Fitting an antibody to the surface of MqsR

The antibody Fv studied here covers a mixed surface on MqsR, a motility quorum-sensing regulator from Myxococcota. Its heavy chain lies over strands and loops bearing both acidic and basic side chains, while its light chain meets a helical patch with exposed leucines.

The target sequence: MEKRTPTYDLEGFRQEFCSAKALRMTRTAQDTGLQLGLTLQDVVQVVQSMKRAHFSKSMTSHANHRIWQDVYHVPWGSVLLYVKLTVDDRGRLILSMKEK

The starting antibody: VH: QVQLLESGGKLVKPGGSLRLSCAASGFTFSYYEMIWIRQAPGKGLEWISYINRSGSKTIYADSLMGRFTISRDNAKNSLYLQMNSLRTEDTAVYYCARDDGYDDEEIKVYTYIDHWGQGTLVTVSS VL: DIVMTQSPLSLPVTPGEPASISCRSSQSSLERKSAIYVEWYLQKPGQSPQLLIYLAEILFSGVPDRFSGSGSGTDFTLKISRVEAEDAGVYYCMQRVEYPLTFGGGTKVEIK

In silico complex, binder last:
Amino acid sequence: MEKRTPTYDLEGFRQEFCSAKALRMTRTAQDTGLQLGLTLQDVVQVVQSMKRAHFSKSMTSHANHRIWQDVYHVPWGSVLLYVKLTVDDRGRLILSMKEK
Amino acid sequence: QVQLLESGGKLVKPGGSLRLSCAASGFTFSYYEMIWIRQAPGKGLEWISYINRSGSKTIYADSLMGRFTISRDNAKNSLYLQMNSLRTEDTAVYYCARDDGYDDEEIKVYTYIDHWGQGTLVTVSS
Amino acid sequence: DIVMTQSPLSLPVTPGEPASISCRSSQSSLERKSAIYVEWYLQKPGQSPQLLIYLAEILFSGVPDRFSGSGSGTDFTLKISRVEAEDAGVYYCMQRVEYPLTFGGGTKVEIK
Repeated sequence: MEKRTPTYDLEGFRQEFCSAKALRMTRTAQDTGLQLGLTLQDVVQVVQSMKRAHFSKSMTSHANHRIWQDVYHVPWGSVLLYVKLTVDDRGRLILSMKEK
Repeated sequence: QVQLLESGGKLVKPGGSLRLSCAASGFTFSYYEMIWIRQAPGKGLEWISYINRSGSKTIYADSLMGRFTISRDNAKNSLYLQMNSLRTEDTAVYYCARDDGYDDEEIKVYTYIDHWGQGTLVTVSS
Repeated sequence: DIVMTQSPLSLPVTPGEPASISCRSSQSSLERKSAIYVEWYLQKPGQSPQLLIYLAEILFSGVPDRFSGSGSGTDFTLKISRVEAEDAGVYYCMQRVEYPLTFGGGTKVEIK
């Protein structure tokens, strides 16, 4: 399922992911950061730069139809990042990221 | 308060069998992957086995040569290690530990060992 | 299997002085799979190991900020800016690139 409105409060993610030690990233996000030469602090700055205008869509997880995933297209230097904000089954905030 | 308490370590003869238990409390056991790690006296740490949250996937160190079986009972908040055909080189303190992370077939969050039990000593000697 | 090689094996340190521990992975960096998937553990005398650092550089909750981690690829470092008496013990690095998970041989930090 897809919708045009965010499921999650972006400011909540920016407040949570305010330092490298606070990040909870998928392995995809870790690998993307390594491929692009981003430090963990750079990833924090990607999150801090996110705006509602970057929002693309919200969609349900294939693995669990009750969990929504918010997709943002975030400019970063010369690339466009596909950033996914979601939660695990305990409600903990998760960041995923790849190059679009 | 998160607690992991191993039990069942004792003196056994080579070729014998022993079952270790790890009792979990203070957290939702079924949310965590579990591992066994051992430490021979005066030696370093050796990872020996892994089990996922449901118990459907297990991984073992090759050095065990199929002699050990990890299992869990989520209803009893318990982790187990069945050890068979014990050898003197299996003499060690055995730790249970929990891995914190998340894996739902679509996304995988990085895991790390955030709590260790106190350990239980297994001595294999004639 | 990935071999983690620690140095030094023993590190006597004066209280208040810095300490540095190295860990090197045998994993080739050809695919960059071991680039940051390293953890550091401390085993104090008579105790179970405890997590200090994961993802090479992230301090685990409750770990004092005098500890820091760095590195990528095959070379990793744990630093203590000002060693305290409670920091004595054996430090282990561990790789989480692939199973089997493997630990370094340990570095015994002793307070002089």

All structures and binding effects described here are computed, and none is measured. Numbering runs sequentially along each chain. Each step makes substitutions in the baseline, the best design so far, and is judged against it.

What does heavy-chain G101K do, at a glycine that only grazes target R90 and R92? It is predicted to impair binding. No reliable pose emerges, but a lysine beside two arginines could suffer both crowding and charge repulsion.

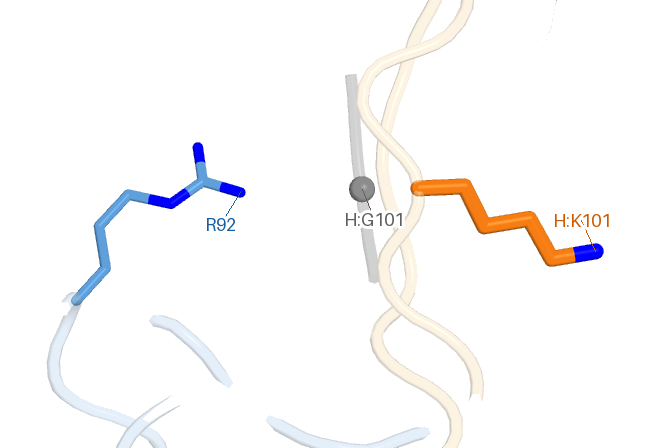
Heavy-chain G101K beside target R92, with the old side chain gray, the new one orange and the target blue. The close-ups each come from a single predicted structure, whose polar contacts are dashed; the text follows the consensus of the predictions, so the two can differ.

What about an uncharged replacement, in heavy-chain Y31S/G101I, which also changes a tyrosine resting on target R90? The predicted effect is strongly negative, and the complex cannot be modelled with confidence. Position 101 may have little room, though losing the tyrosine ring could matter as much.

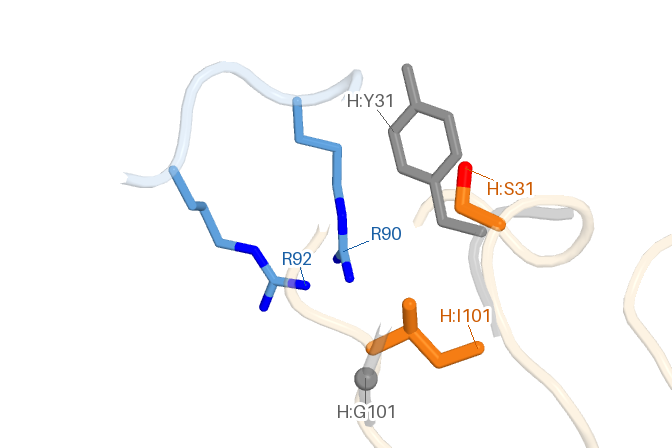
Heavy-chain Y31S/G101I overlaid on the earlier pose, with target R90 and R92.

Heavy-chain Y32 hydrogen-bonds to target R90, and heavy-chain E106 to target S61, Q69 and the backbone of H62 and A63. How does Y32W/E106T fare? It is predicted to impair binding severely, leaving the pose uncertain. Threonine is probably too short to span the glutamate's network, but neither substitution is tested alone.

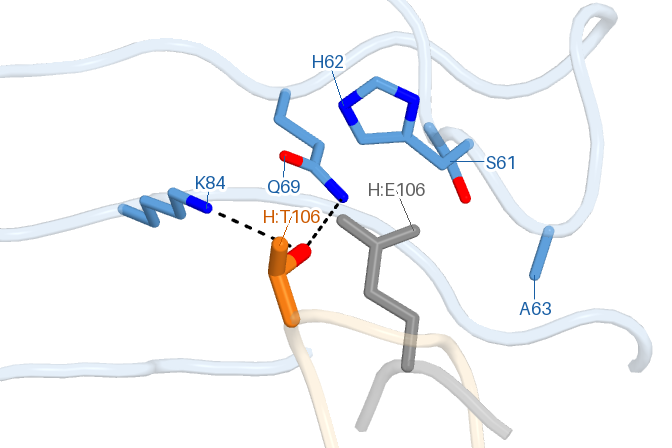
Heavy-chain E106T among target S61, H62, A63, Q69 and K84.

What follows from heavy-chain Y32H/R53Y, which changes the same tyrosine and an arginine salt-bridged to target D89? The predicted effect is large and negative. There is no dependable structure to inspect, although tyrosine cannot supply the positive charge that paired with the aspartate.

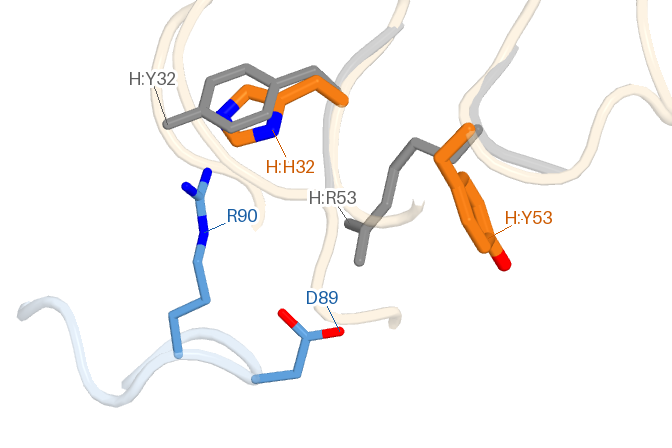
Heavy-chain Y32H/R53Y overlaid on the earlier pose, with target D89 and R90.

What if heavy-chain Y32W, at that R90 contact, joins light-chain I36V, which shortens a side chain touching target L34? The predicted effect is negative. Tryptophan lies against R90 without the hydrogen bond, and valine makes no lasting contact. Either loss could be responsible.

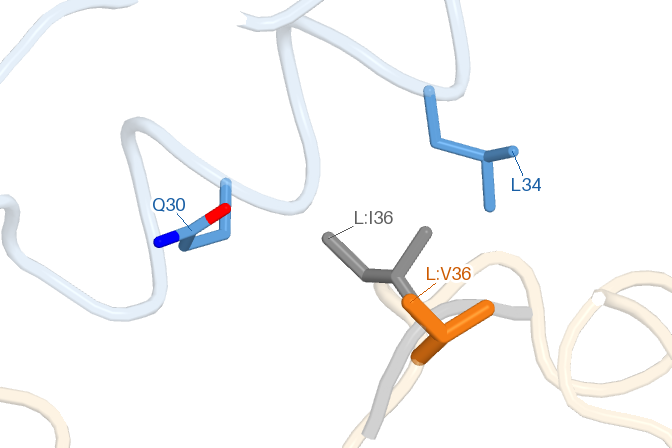
Light-chain I36V near target Q30 and L34.

Heavy-chain Y31 rests on target R90, and heavy-chain D104 on target A63. What does Y31H/D104I bring? It is predicted to impair binding steeply. With no settled pose, the contacts cannot say why.

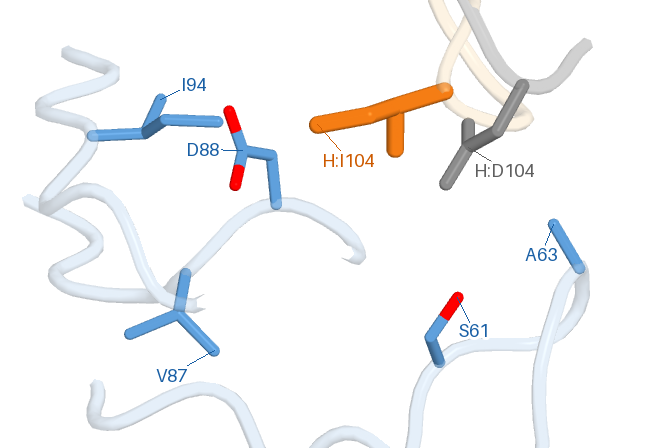
Heavy-chain D104I overlaid on the earlier pose, with target S61, A63, V87, D88 and I94.

Light-chain S34 has no consistent partner on the target. What does S34L do? It is predicted to improve binding and enters the baseline. The new leucine settles against the target's own L34, probably covering a hydrophobic surface that the small, polar serine leaves exposed.

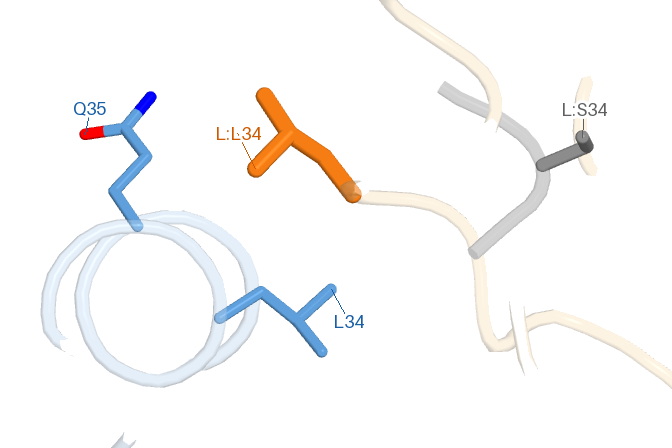
Light-chain S34L with target L34 and Q35, the earlier antibody overlaid on the new pose.

How about heavy-chain Y31I with light-chain L34P, replacing the ring on target R90 and the leucine on target L34? This step is predicted to impair binding greatly and yields no trustworthy pose. Proline may distort its loop, while isoleucine lacks a flat face for the arginine to lie against.

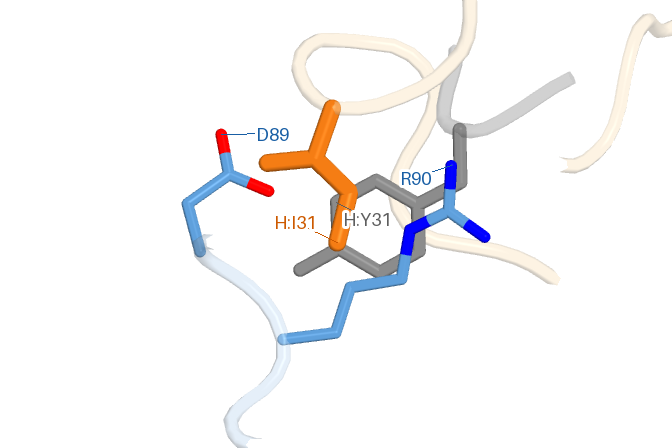
Heavy-chain Y31I beside target D89 and R90.

Heavy-chain E106 holds the target's S61 to A63 loop, and light-chain Y37 touches target R27 and Q30 while hydrogen-bonding to D31. What happens with E106L/Y37D? The predicted effect is sharply negative, with the pose unresolved. Leucine cannot make the glutamate's hydrogen bonds, and aspartate may repel target D31.

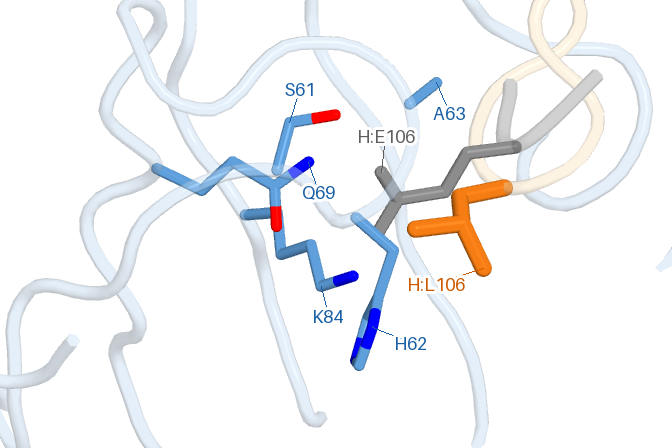
Heavy-chain E106L among target S61, H62, A63, Q69 and K84.

What comes of heavy-chain Y102K, at a ring lying on target D88, D89 and I94, together with light-chain L34V, at the contact with target L34? The pair is predicted to impair binding markedly, and no clear pose results. Lysine might seem suited to two aspartates, but the ring's broad surface may count for more, and valine may fall short of the target leucine.

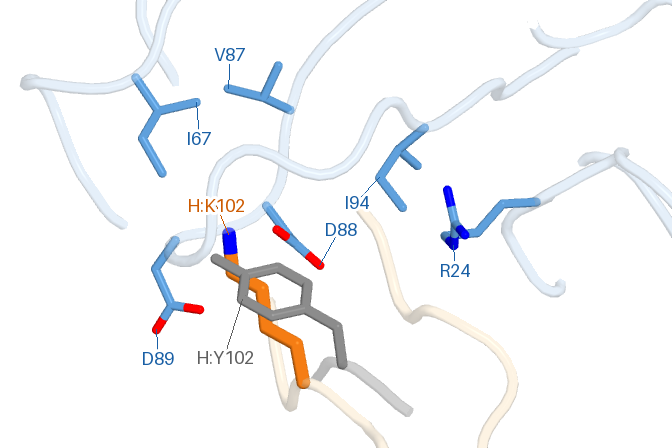
Heavy-chain Y102K with target R24, D88, D89 and I94.

Heavy-chain I107 sits against target T26 and I94, and light-chain I36 against target L34. Where does I107N/I36F lead? The predicted effect is positive, and both are carried forward. Asparagine keeps the T26 contact and hydrogen-bonds to target Q69 and K84, suggesting that this site welcomes a polar group. Phenylalanine reaches target Q30 as well as L34, while light-chain L55 loses touch with Q30. The gain could come from either substitution or both.

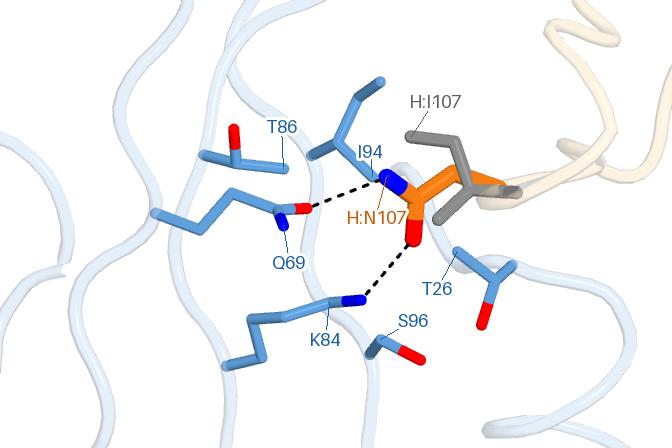
Heavy-chain I107N among target T26, Q69, K84 and I94.

Does heavy-chain Y110W matter, at a residue whose backbone hydrogen-bonds to that of target M25? The predicted effect is roughly neutral, so the tyrosine stays. Tryptophan leans on target R27, and light-chain L59 gains a backbone hydrogen bond to target K21, with no evident net benefit.

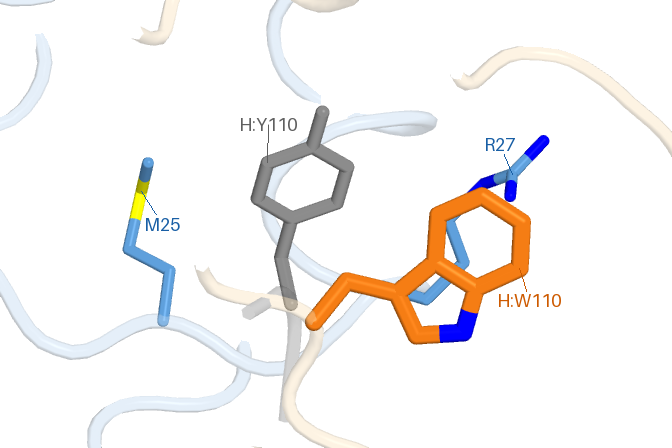
Heavy-chain Y110W beside target M25 and R27.

What about light-chain F36W/S61R, which enlarges the ring on target Q30 and L34 and replaces a serine that just brushes target K21? It is predicted to improve binding and becomes the baseline. Tryptophan keeps those contacts and extends to target M25, G33, L38, T39 and L40, while light-chain Y37 gains a hydrogen bond to Q30. The arginine still only skims K21, so the broader ring is the likelier cause, though it is not tested separately.

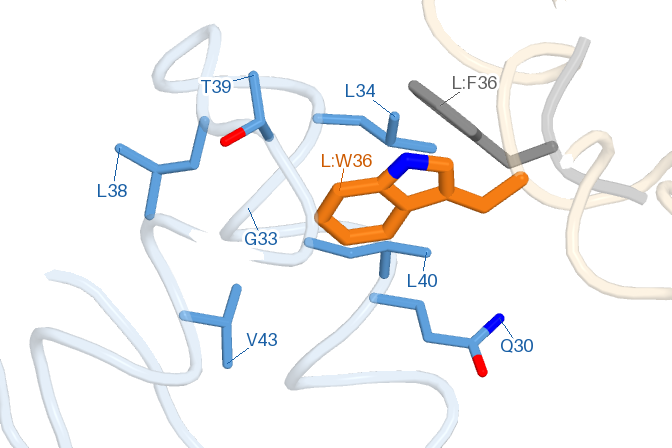
Light-chain F36W with target Q30, G33, L34, L38, T39 and L40.

Heavy-chain Y102 still covers target D88, D89 and I94, and heavy-chain E106 now adds a salt bridge with target K84 to its hydrogen bonds. How does Y102L/E106T turn out? Its predicted effect is strongly negative, and the antibody cannot be placed reliably. Both replacements plausibly lack the reach of the originals, and threonine also gives up the charge.

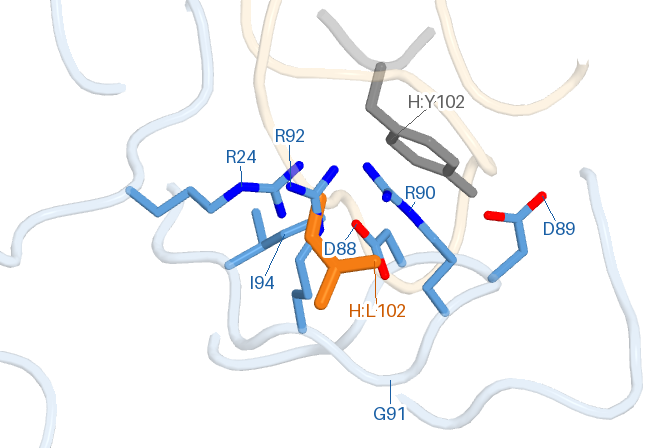
Heavy-chain Y102L overlaid on the earlier pose, with target R24, D88, D89 and I94.

Heavy-chain N107 bonds to target Q69 and K84, and light-chain R32 to the backbone of target L34 and Q35. What does N107Q/R32W do? It is predicted to impair binding badly. Glutamine retains T26 and Q69 but loses K84, tryptophan finds no stable contact, and heavy-chain Y102 slips off target D89. The longer amide may fit less well, but losing the arginine's bonds could be just as important.

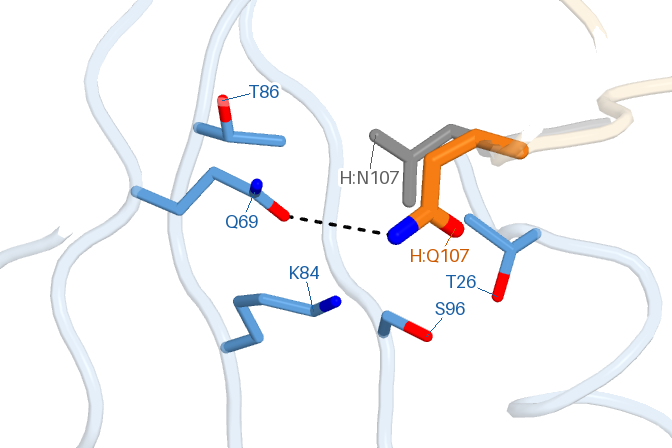
Heavy-chain N107Q among target T26, Q69 and K84.

The best design carries heavy-chain I107N and light-chain S34L/I36W/S61R. It is predicted to bind far better than the starting antibody, and its interface is modelled with confidence.

Its sequence: VH: QVQLLESGGKLVKPGGSLRLSCAASGFTFSYYEMIWIRQAPGKGLEWISYINRSGSKTIYADSLMGRFTISRDNAKNSLYLQMNSLRTEDTAVYYCARDDGYDDEENKVYTYIDHWGQGTLVTVSS VL: DIVMTQSPLSLPVTPGEPASISCRSSQSSLERKLAWYVEWYLQKPGQSPQLLIYLAEILFRGVPDRFSGSGSGTDFTLKISRVEAEDAGVYYCMQRVEYPLTFGGGTKVEIK

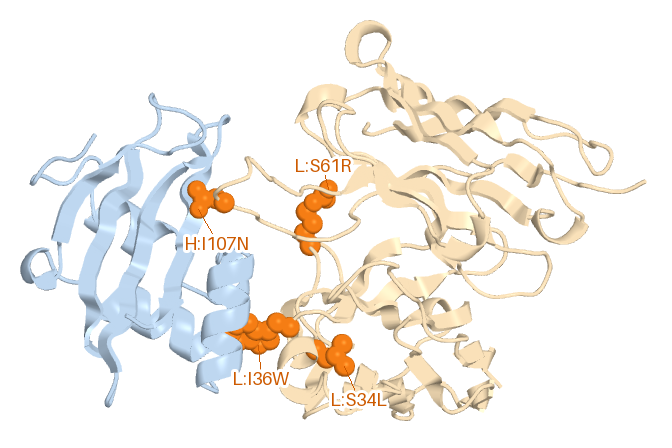
The whole final complex, with the target pale blue, the antibody pale orange and the substituted side chains as orange spheres.

On the helical patch, the predictions favor a broad aromatic ring at light-chain 36, spread over target Q30, L34 and L40, with light-chain R32 and Y37 supplying hydrogen bonds nearby. They also favor leucine over serine at light-chain 34, although its contact with target L34 is no longer evident in the final model.

On the strands and loops, they favor glutamate at heavy-chain 106 and a short amide at 107, both engaging target Q69 and K84. They also favor keeping heavy-chain Y31 and Y102 against the target's D88 to R90 stretch, with heavy-chain R53 pairing with target D89 and heavy-chain D100 with target R90 and R92. The changes to avoid appear to be adding bulk at heavy-chain G101, removing those rings or charges, and shrinking light-chain 36, though most of that evidence comes from paired substitutions.